Side-chain choices in a minibinder for a DUF86 protein

The target is a DUF86 domain-containing protein from Aurantimicrobium, or possibly one domain of it. Its site is a mostly helical surface, with hydrophobic side chains in the middle and charged ones around the edge.

Target sequence: MSRTDEELVRDALNHLEMLKYHLTKGPFEDPTVSDAVNMRLAAALETISQTSTVLRDTYFSDDWRHMKSMRNRISHGYSLLDLELVQGTIAEDVPHFELQLRKALRELST

Starting minibinder, 78 residues: MSETELAIIVLQFIELLVEDIDADPDEVAKLVRDVRRGVRKEGLSREEAVERVAKFAENEKGGSLEEQKERLERYKNR

In silico complex, binder last:
Amino acid sequence: MSRTDEELVRDALNHLEMLKYHLTKGPFEDPTVSDAVNMRLAAALETISQTSTVLRDTYFSDDWRHMKSMRNRISHGYSLLDLELVQGTIAEDVPHFELQLRKALRELST
Amino acid sequence: MSETELAIIVLQFIELLVEDIDADPDEVAKLVRDVRRGVRKEGLSREEAVERVAKFAENEKGGSLEEQKERLERYKNR
């Protein structure tokens, strides 16, 4: 039995919560911090990929192609010191992801 | 401030405003864009960014500007 869109959105937000927690633990250049952050970012993006097409069309329509590319690069590039990509994603994209996820959750829960 | 520091602060602002203040996520998105632009293009300090968020929170929830600044500080230290 697959998870509902509401369960998936909640799971993605939990990953982003842990991402924020890890960012408070030290400088991003510390491998303990960056490894944990990268893992949570990848998990959040993977969880979003499991949501319905309707959800993604509603909340991530123009972003989804970009998000898939981002997930792939995060999975492949981390060991090659691709920290600037991850930092850029956190700075430029994660705030928007969180806002859309929270908007979706609010609407799915009411 | 650095891009990583800005990202952390912005994520903390989003969580506070949407979860604690119950602000409209679309309005929070607008505020976040304005704060990021201010930091990147106008040299807005961390304290000035906090002030903008606190003013938004005051307009949404009421109370005083000082109360909203204290709320933001508690969130930051969690």
């Amino acid at each position: 039995m697959s998870r509902t869109d509401e369960e998936l959105v909640r799971d993605a937000l939990n990953h982003l919560e842990m991402l924020k927690y890890h960012l408070t633990k030290g400088p991003f250049e510390d491998p303990t911090v960056s490894d944990a952050v990268n893992m949570r970012l990848a998990a959040a993006l993977e969880t979003i990929s499991q949501t319905s097409t309707v959800l993604r069309d509603t909340y991530f329509s123009d972003d989804w192609r970009h998000m898939k590319s981002m997930r792939n690069r995060i999975s492949h590039g981390y060991s090659l010191l691709d920290l600037e990509l991850v930092q850029g994603t956190i700075a430029e994209d994660v705030p928007h992801f969180e806002l859309q996820l929270r908007k979706a959750l609010r609407e799915l829960s009411t | 401030m650095s891009e990583t520091e800005l990202a952390i602060i912005v994520l903390q602002f989003i969580e506070l405003l949407v979860e604690d203040i119950d602000a409209d996520p679309d309005e929070v998105a607008k505020l976040v864009r304005d704060v990021r632009r201010g930091v990147r293009k106008e040299g807005l300090s961390r304290e000035e960014a906090v002030e903008r968020v606190a003013k938004f929170a005051e307009n949404e929830k009421g109370g005083s500007l000082e109360e909203q600044k204290e709320r933001l500080e508690r969130y930051k230290n969690r």

All structures and outcomes here are computed rather than measured, so every effect on binding is a prediction. Each variant is made from, and compared with, the best design so far, called the reference. Mutations are always in the binder.

Binder E19, in helix 1, lies against target R102 and forms a salt bridge with it. What does E19W do? The variant is inferior by the score, and the starting design remains the reference. No reliable complex emerges. Tryptophan cannot replace the charge pairing, which probably accounts for the loss.

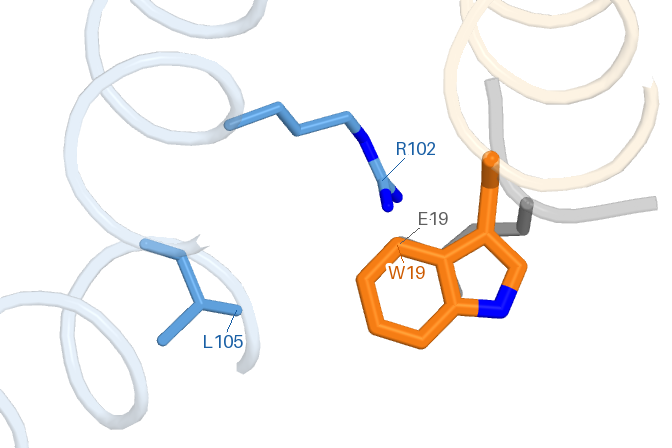
E19W near target R102 and L105, with the old side chain gray, the new one orange and target residues blue. These views use one predicted model apiece and draw its polar contacts as dashes; the discussion ignores those that don't recur across predictions.

Binder V18 rests on target R102 and hydrogen-bonds through its backbone to target R106, while binder A29 grazes target L99. How do V18E and A29H fare together? This variant is expected to be a weaker binder and is dropped. Its placement is uncertain. An acid may suit position 18 poorly, but the two effects cannot be separated.

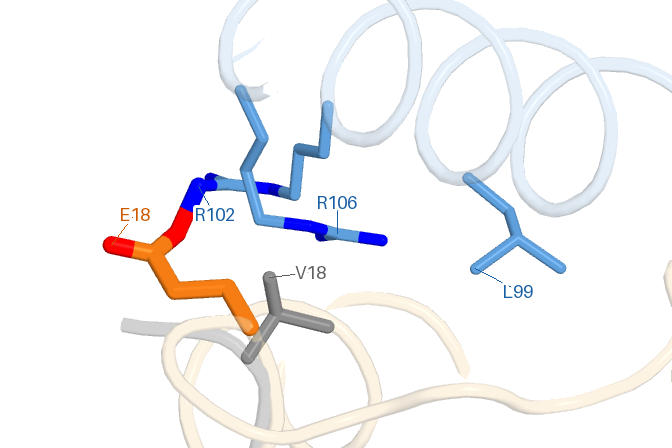
V18E with target L99, R102 and R106.

Does R74K matter, given that binder R74 in helix 4 has no lasting contact with the target? The variant is about level by the score, so the reference stands. Lysine makes no lasting contact either, and it preserves the charge.

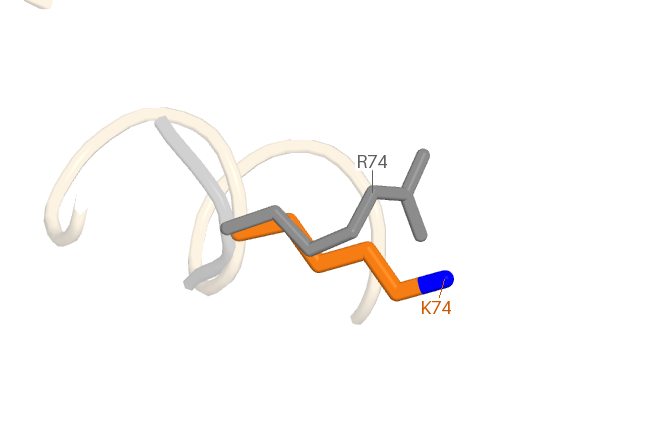
R74K, with no target residue near enough to draw.

What if E19Y puts tyrosine in place of the glutamate paired with target R102? A far weaker binder is expected, and E19 stays. The binding arrangement is unresolved. With two aromatic replacements both losing, the negative charge seems important here, although added bulk may also hurt.

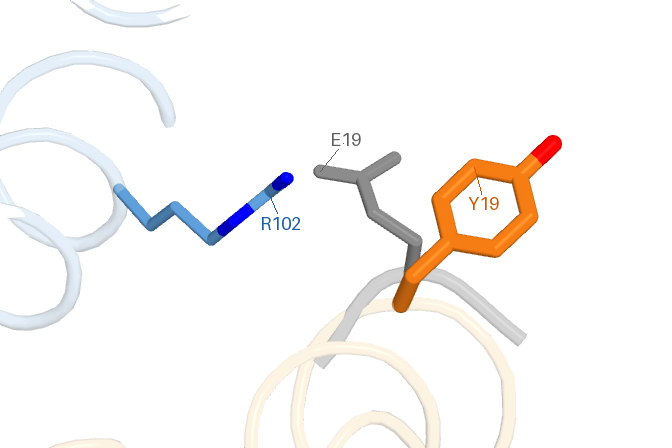
E19Y beside target R102.

Binder E3 sits near the like charge of target E92, and binder V18 contacts target R102 and R106. What comes of combining E3L with V18E? The pair is far inferior by the score and is discarded. There is no dependable model of its contacts. Any relief from repulsion is evidently outweighed, and suspicion falls on V18E, shared by two losing variants but never isolated.

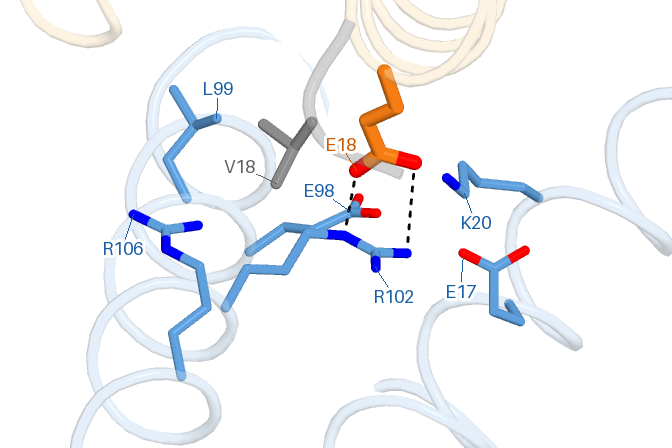
V18E among target E17, K20, E98, L99, R102 and R106.

Binder I14 nestles against target P95, E98 and L99, and the backbone of binder loop residue A23 hydrogen-bonds to target R106. What follows from I14N with A23Y? The expected result is a much weaker binder, so neither is kept. The complex cannot be placed with confidence. Asparagine plausibly spoils a hydrophobic contact, though tyrosine could also disturb the loop.

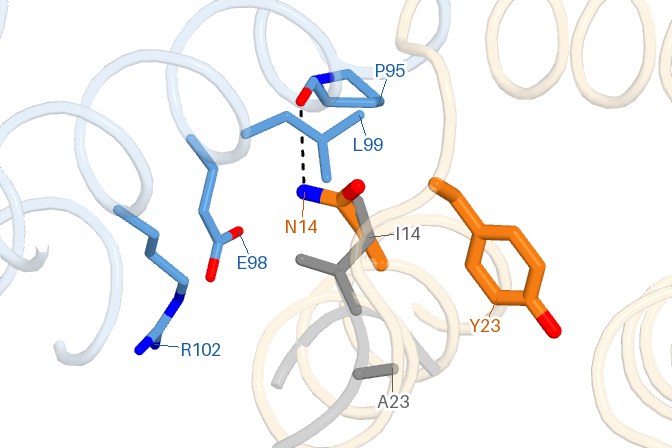
I14N and A23Y with target P95, E98, L99 and R102.

What happens when V18D alone replaces the valine lying on target R102? By the score it is far inferior, and valine stays. No trustworthy pose results. Despite the nearby arginines, aspartate may be repelled by target E98, and it is also a poor helix former.

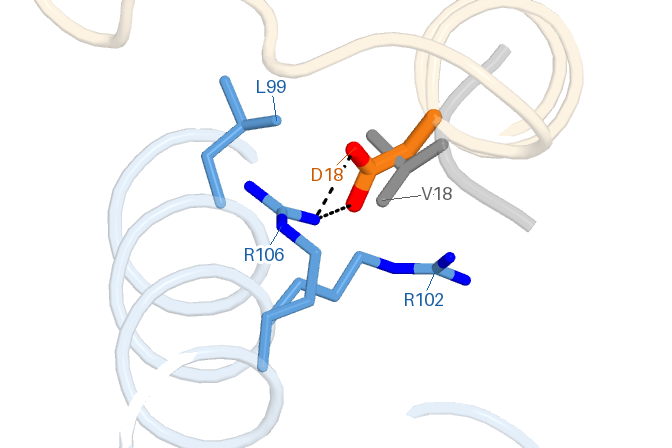
V18D with target L99, R102 and R106.

Binder E15 forms a salt bridge with target K20 but lies close to target E17. How does E15T compare? It is superior by the score and becomes the reference. T15 hydrogen-bonds to both target residues, and the backbone of binder L11 gains a hydrogen bond to target K20. A neutral hydroxyl probably suits this mixed-charge patch better than an acid, even though binder E19 now sits near target E17.

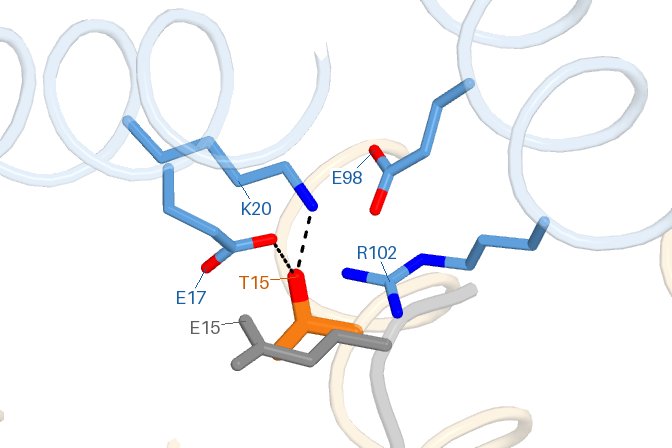
E15T with target E17, K20, E98 and R102.

In this reference, binder T4 only brushes target Q87. What does T4Q bring? The variant is expected to be a stronger binder and is carried forward. Q4 hydrogen-bonds to the backbone of target L23, G26 and F28 and fits against target L23, P27 and F28. Its longer reach to this loop apparently outweighs the loss of a hydrogen bond from binder R36 to the backbone of target A91.

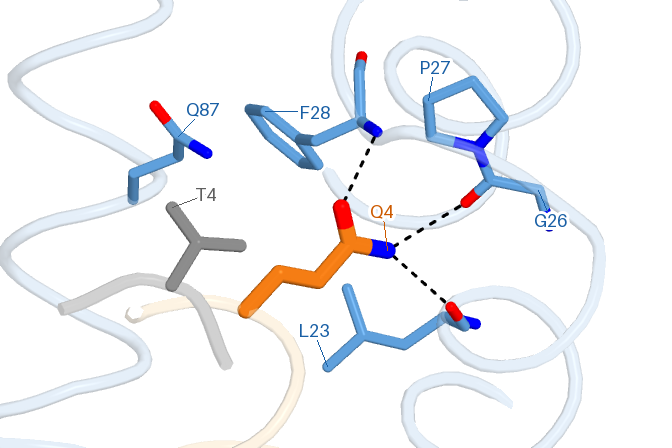
T4Q with target L23, G26, P27, F28 and Q87.

Neither F13 in binder helix 1 nor K76 in binder helix 4 touches the target consistently. What is the effect of F13A with K76I? The variant is far superior by the score, and both mutations join the reference. A13 makes no steady contact, and I76 just grazes target T24. Elsewhere, binder Q12 now leans on target K20 and the backbone of binder R78 hydrogen-bonds to target K25, while binder E19 loses its packing against target R102 but keeps the salt bridge. Direct contacts do not explain so large a gain. The helices may settle differently, and neither mutation can be credited alone.

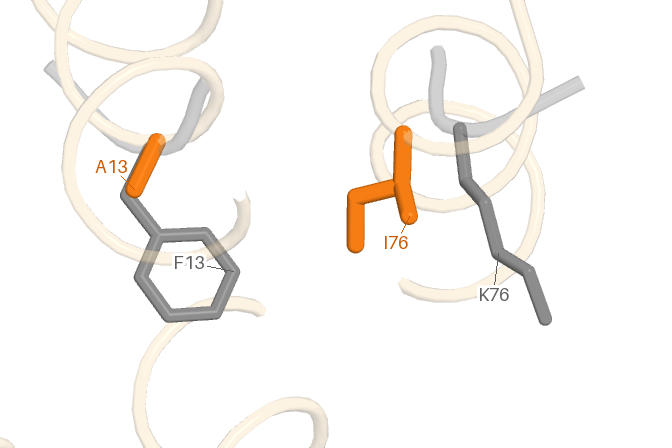
K76I and F13A, with no target residue close enough to show.

Binder V28, in helix 2, sits against target L99. Where does V28W lead? A much weaker binder is expected, and the mutation is rejected. Its bound position is uncertain, but the indole is probably too large for the space valine fills.

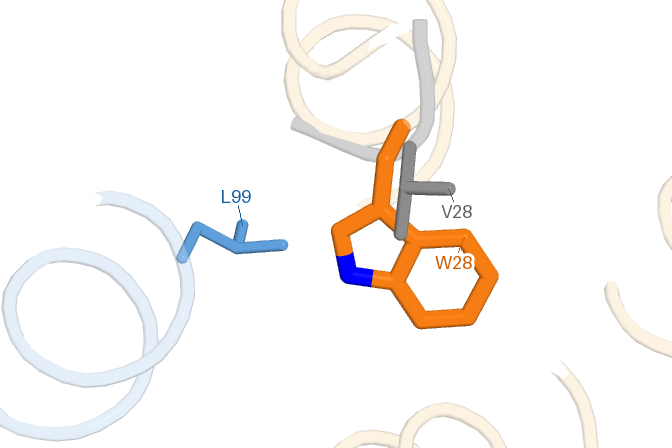
V28W near target L99, with the variant laid onto the reference's pose.

What about I9V, at a helix 1 position without steady target contact? The score is essentially unchanged, and I9 stays. Valine likewise makes no steady contact. The hydrogen bond between binder R78 and target K25 disappears, suggesting that it contributes little.

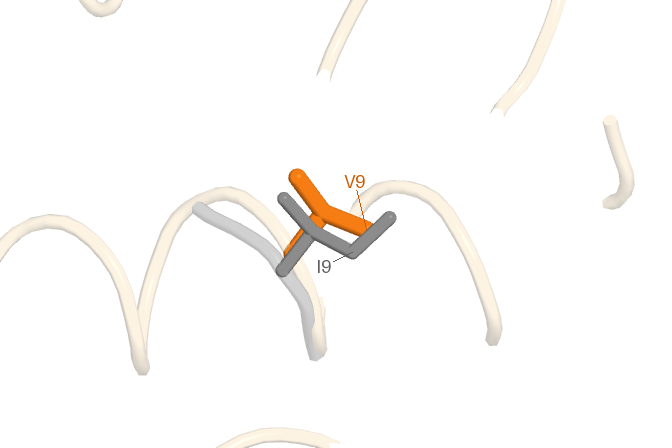
I9V, with no target residue within drawing distance.

Binder V50, in helix 3, also lacks a regular target partner. Does V50I change anything? Predicted binding is about the same, and the reference holds. I50 stays out of the interface, and binder T15 loses its hydrogen bond to target E17 at no evident cost.

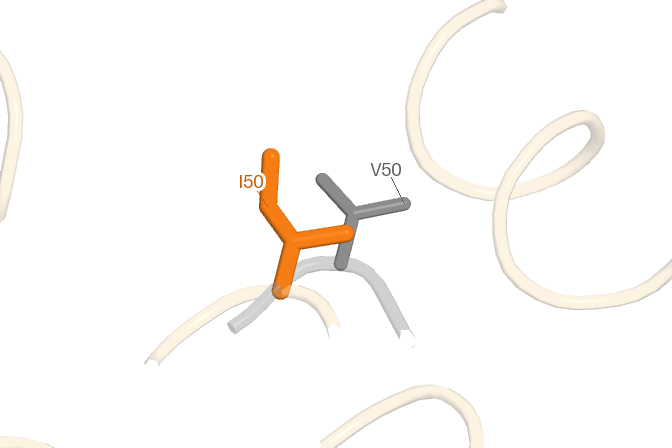
V50I, with no target residue nearby to draw.

Binder L11 lies against target K20, V94 and P95, with a backbone hydrogen bond to that lysine, while binder I76 skims target T24. How do L11W and I76H perform? Together they are far inferior by the score and are set aside. W11 keeps those packing partners and adds target L19, L23 and I90, while H76 has no steady contact. However, binder Q12, T15 and R78 lose their respective contacts with target K20, E17 and K25. The large ring may push its neighbors off the surface, though I76H could share the blame.

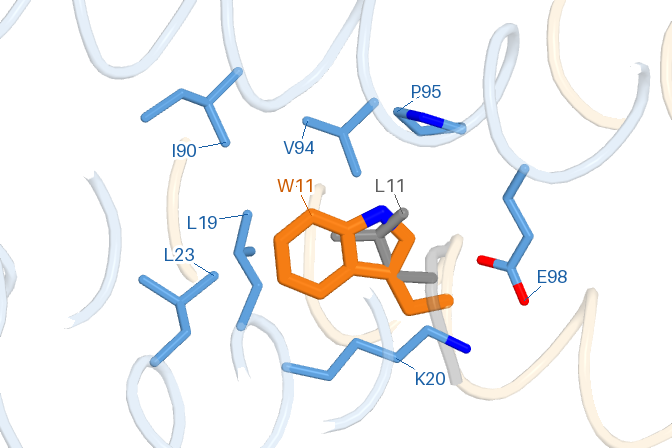
L11W among target L19, K20, L23, I90, V94, P95 and E98.

How does V18Q fare in place of the valine that contacts target R102 and R106? It is comparable by the score and is not adopted. Q18 lies against target L99 and R102 and hydrogen-bonds to target R106, while binder V10 and T15 lose contact with target P95 and E17, respectively. Tolerance of a neutral amide suggests that the earlier acids suffer more from their charge than from polarity itself.

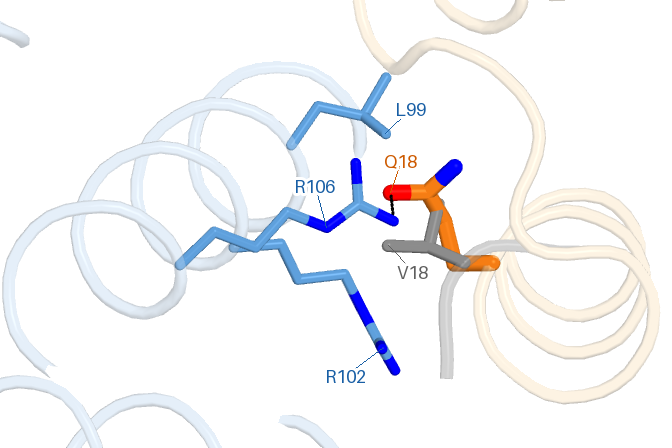
V18Q with target L99, R102 and R106.

Binder I8 covers target L23 and T24. What does I8D do there? The variant is expected to be a weaker binder, so isoleucine remains. D8 retains only the contact with target L23, and binder Q12 comes away from target K20. A short, charged side chain is probably a poor partner for leucine.

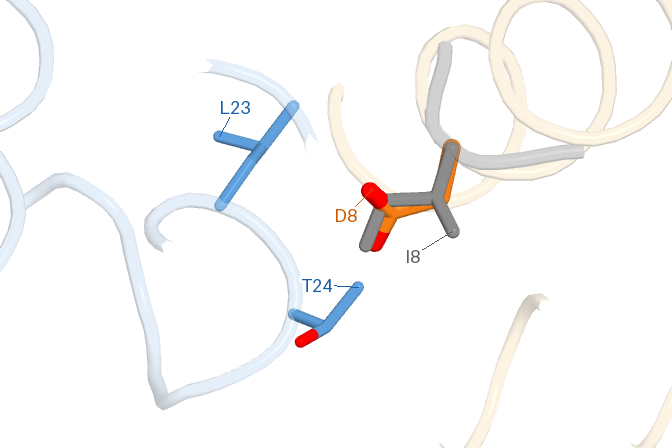
I8D beside target L23 and T24.

Binder D26 touches target K103 and forms a salt bridge with it. Does lengthening it through D26E matter? The variant roughly ties with the reference by the score and is not retained. E26 keeps both interactions, so charge seems to count for more than length.

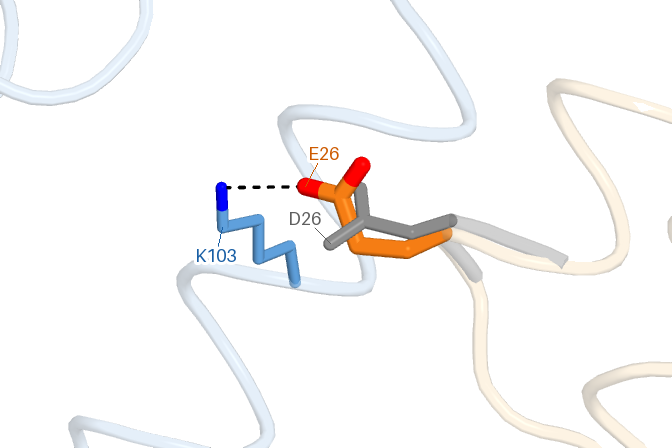
D26E beside target K103.

Binder Q4 hydrogen-bonds to the backbone of target L23, G26 and F28. What results from Q4E? The variant is expected to be a far weaker binder and is dropped. E4 loses those bonds and lies near the like charge of target E29, and binder I8 and Q12 lose their packing. The likely cause is that glutamate, though similar in shape, cannot donate hydrogen bonds to backbone carbonyls and adds repulsion.

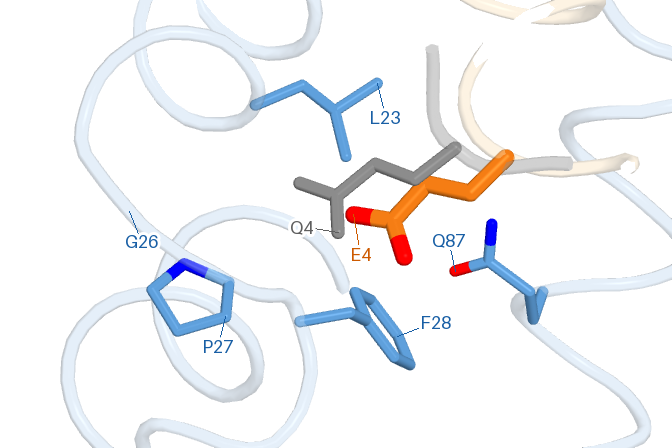
Q4E with target L23, G26, P27, F28 and Q87.

And if Q4Y replaces that same loop-binding glutamine? The variant is on a par by the score, and Q4 stays. Y4 rests against target L23, F28 and Q87. Binder I8 loses its packing, binder Q12 trades packing for a hydrogen bond to the backbone of target K20, and binder T15 and P25 gain packing against target E17 and R102, respectively. These new contacts seem to offset the lost ones.

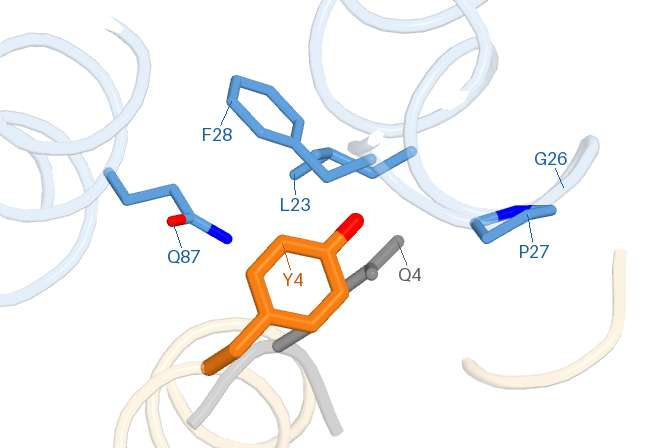
Q4Y with target L23, G26, P27, F28 and Q87.

The best design overall carries T4Q, F13A, E15T and K76I. It is far superior to the start by the score, and its interface is predicted with confidence.

Final sequence: MSEQELAIIVLQAITLLVEDIDADPDEVAKLVRDVRRGVRKEGLSREEAVERVAKFAENEKGGSLEEQKERLERYINR

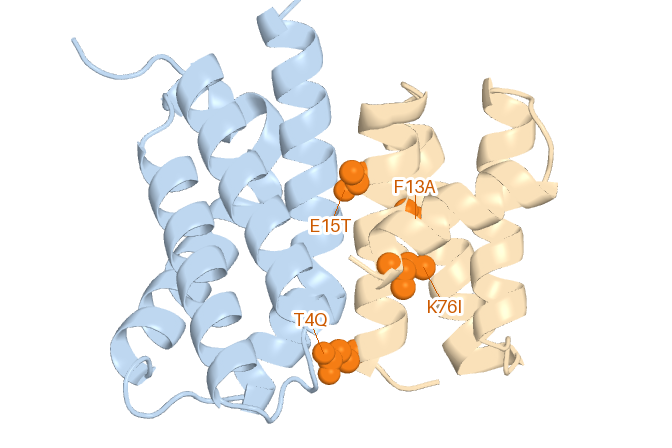
The final complex, with the target pale blue, the binder pale orange and side chains that differ from the start as orange spheres.

The predictions favor a hydrophobic face built from binder A7, I8, V10, L11, I14 and V28, covering target L23, A91, V94, P95 and L99. Binder position 4 does best with glutamine bonding to the target's loop backbone, or with tyrosine packing there instead. Position 15 prefers threonine to glutamate between target E17 and K20, and position 18 accepts valine or glutamine. Binder A13 and I76 are favored as a pair, for reasons that remain unclear.

Around this core, the favored design pairs binder E19, D22 and D26 with target R102, R106 and K103, and binder R36 and R40 with target E92. The predictions argue against acids at binder positions 4, 8 and 18, aromatics at 19 and tryptophan at 28. Tryptophan at 11 and asparagine at 14 also look risky, although each appears only alongside another mutation.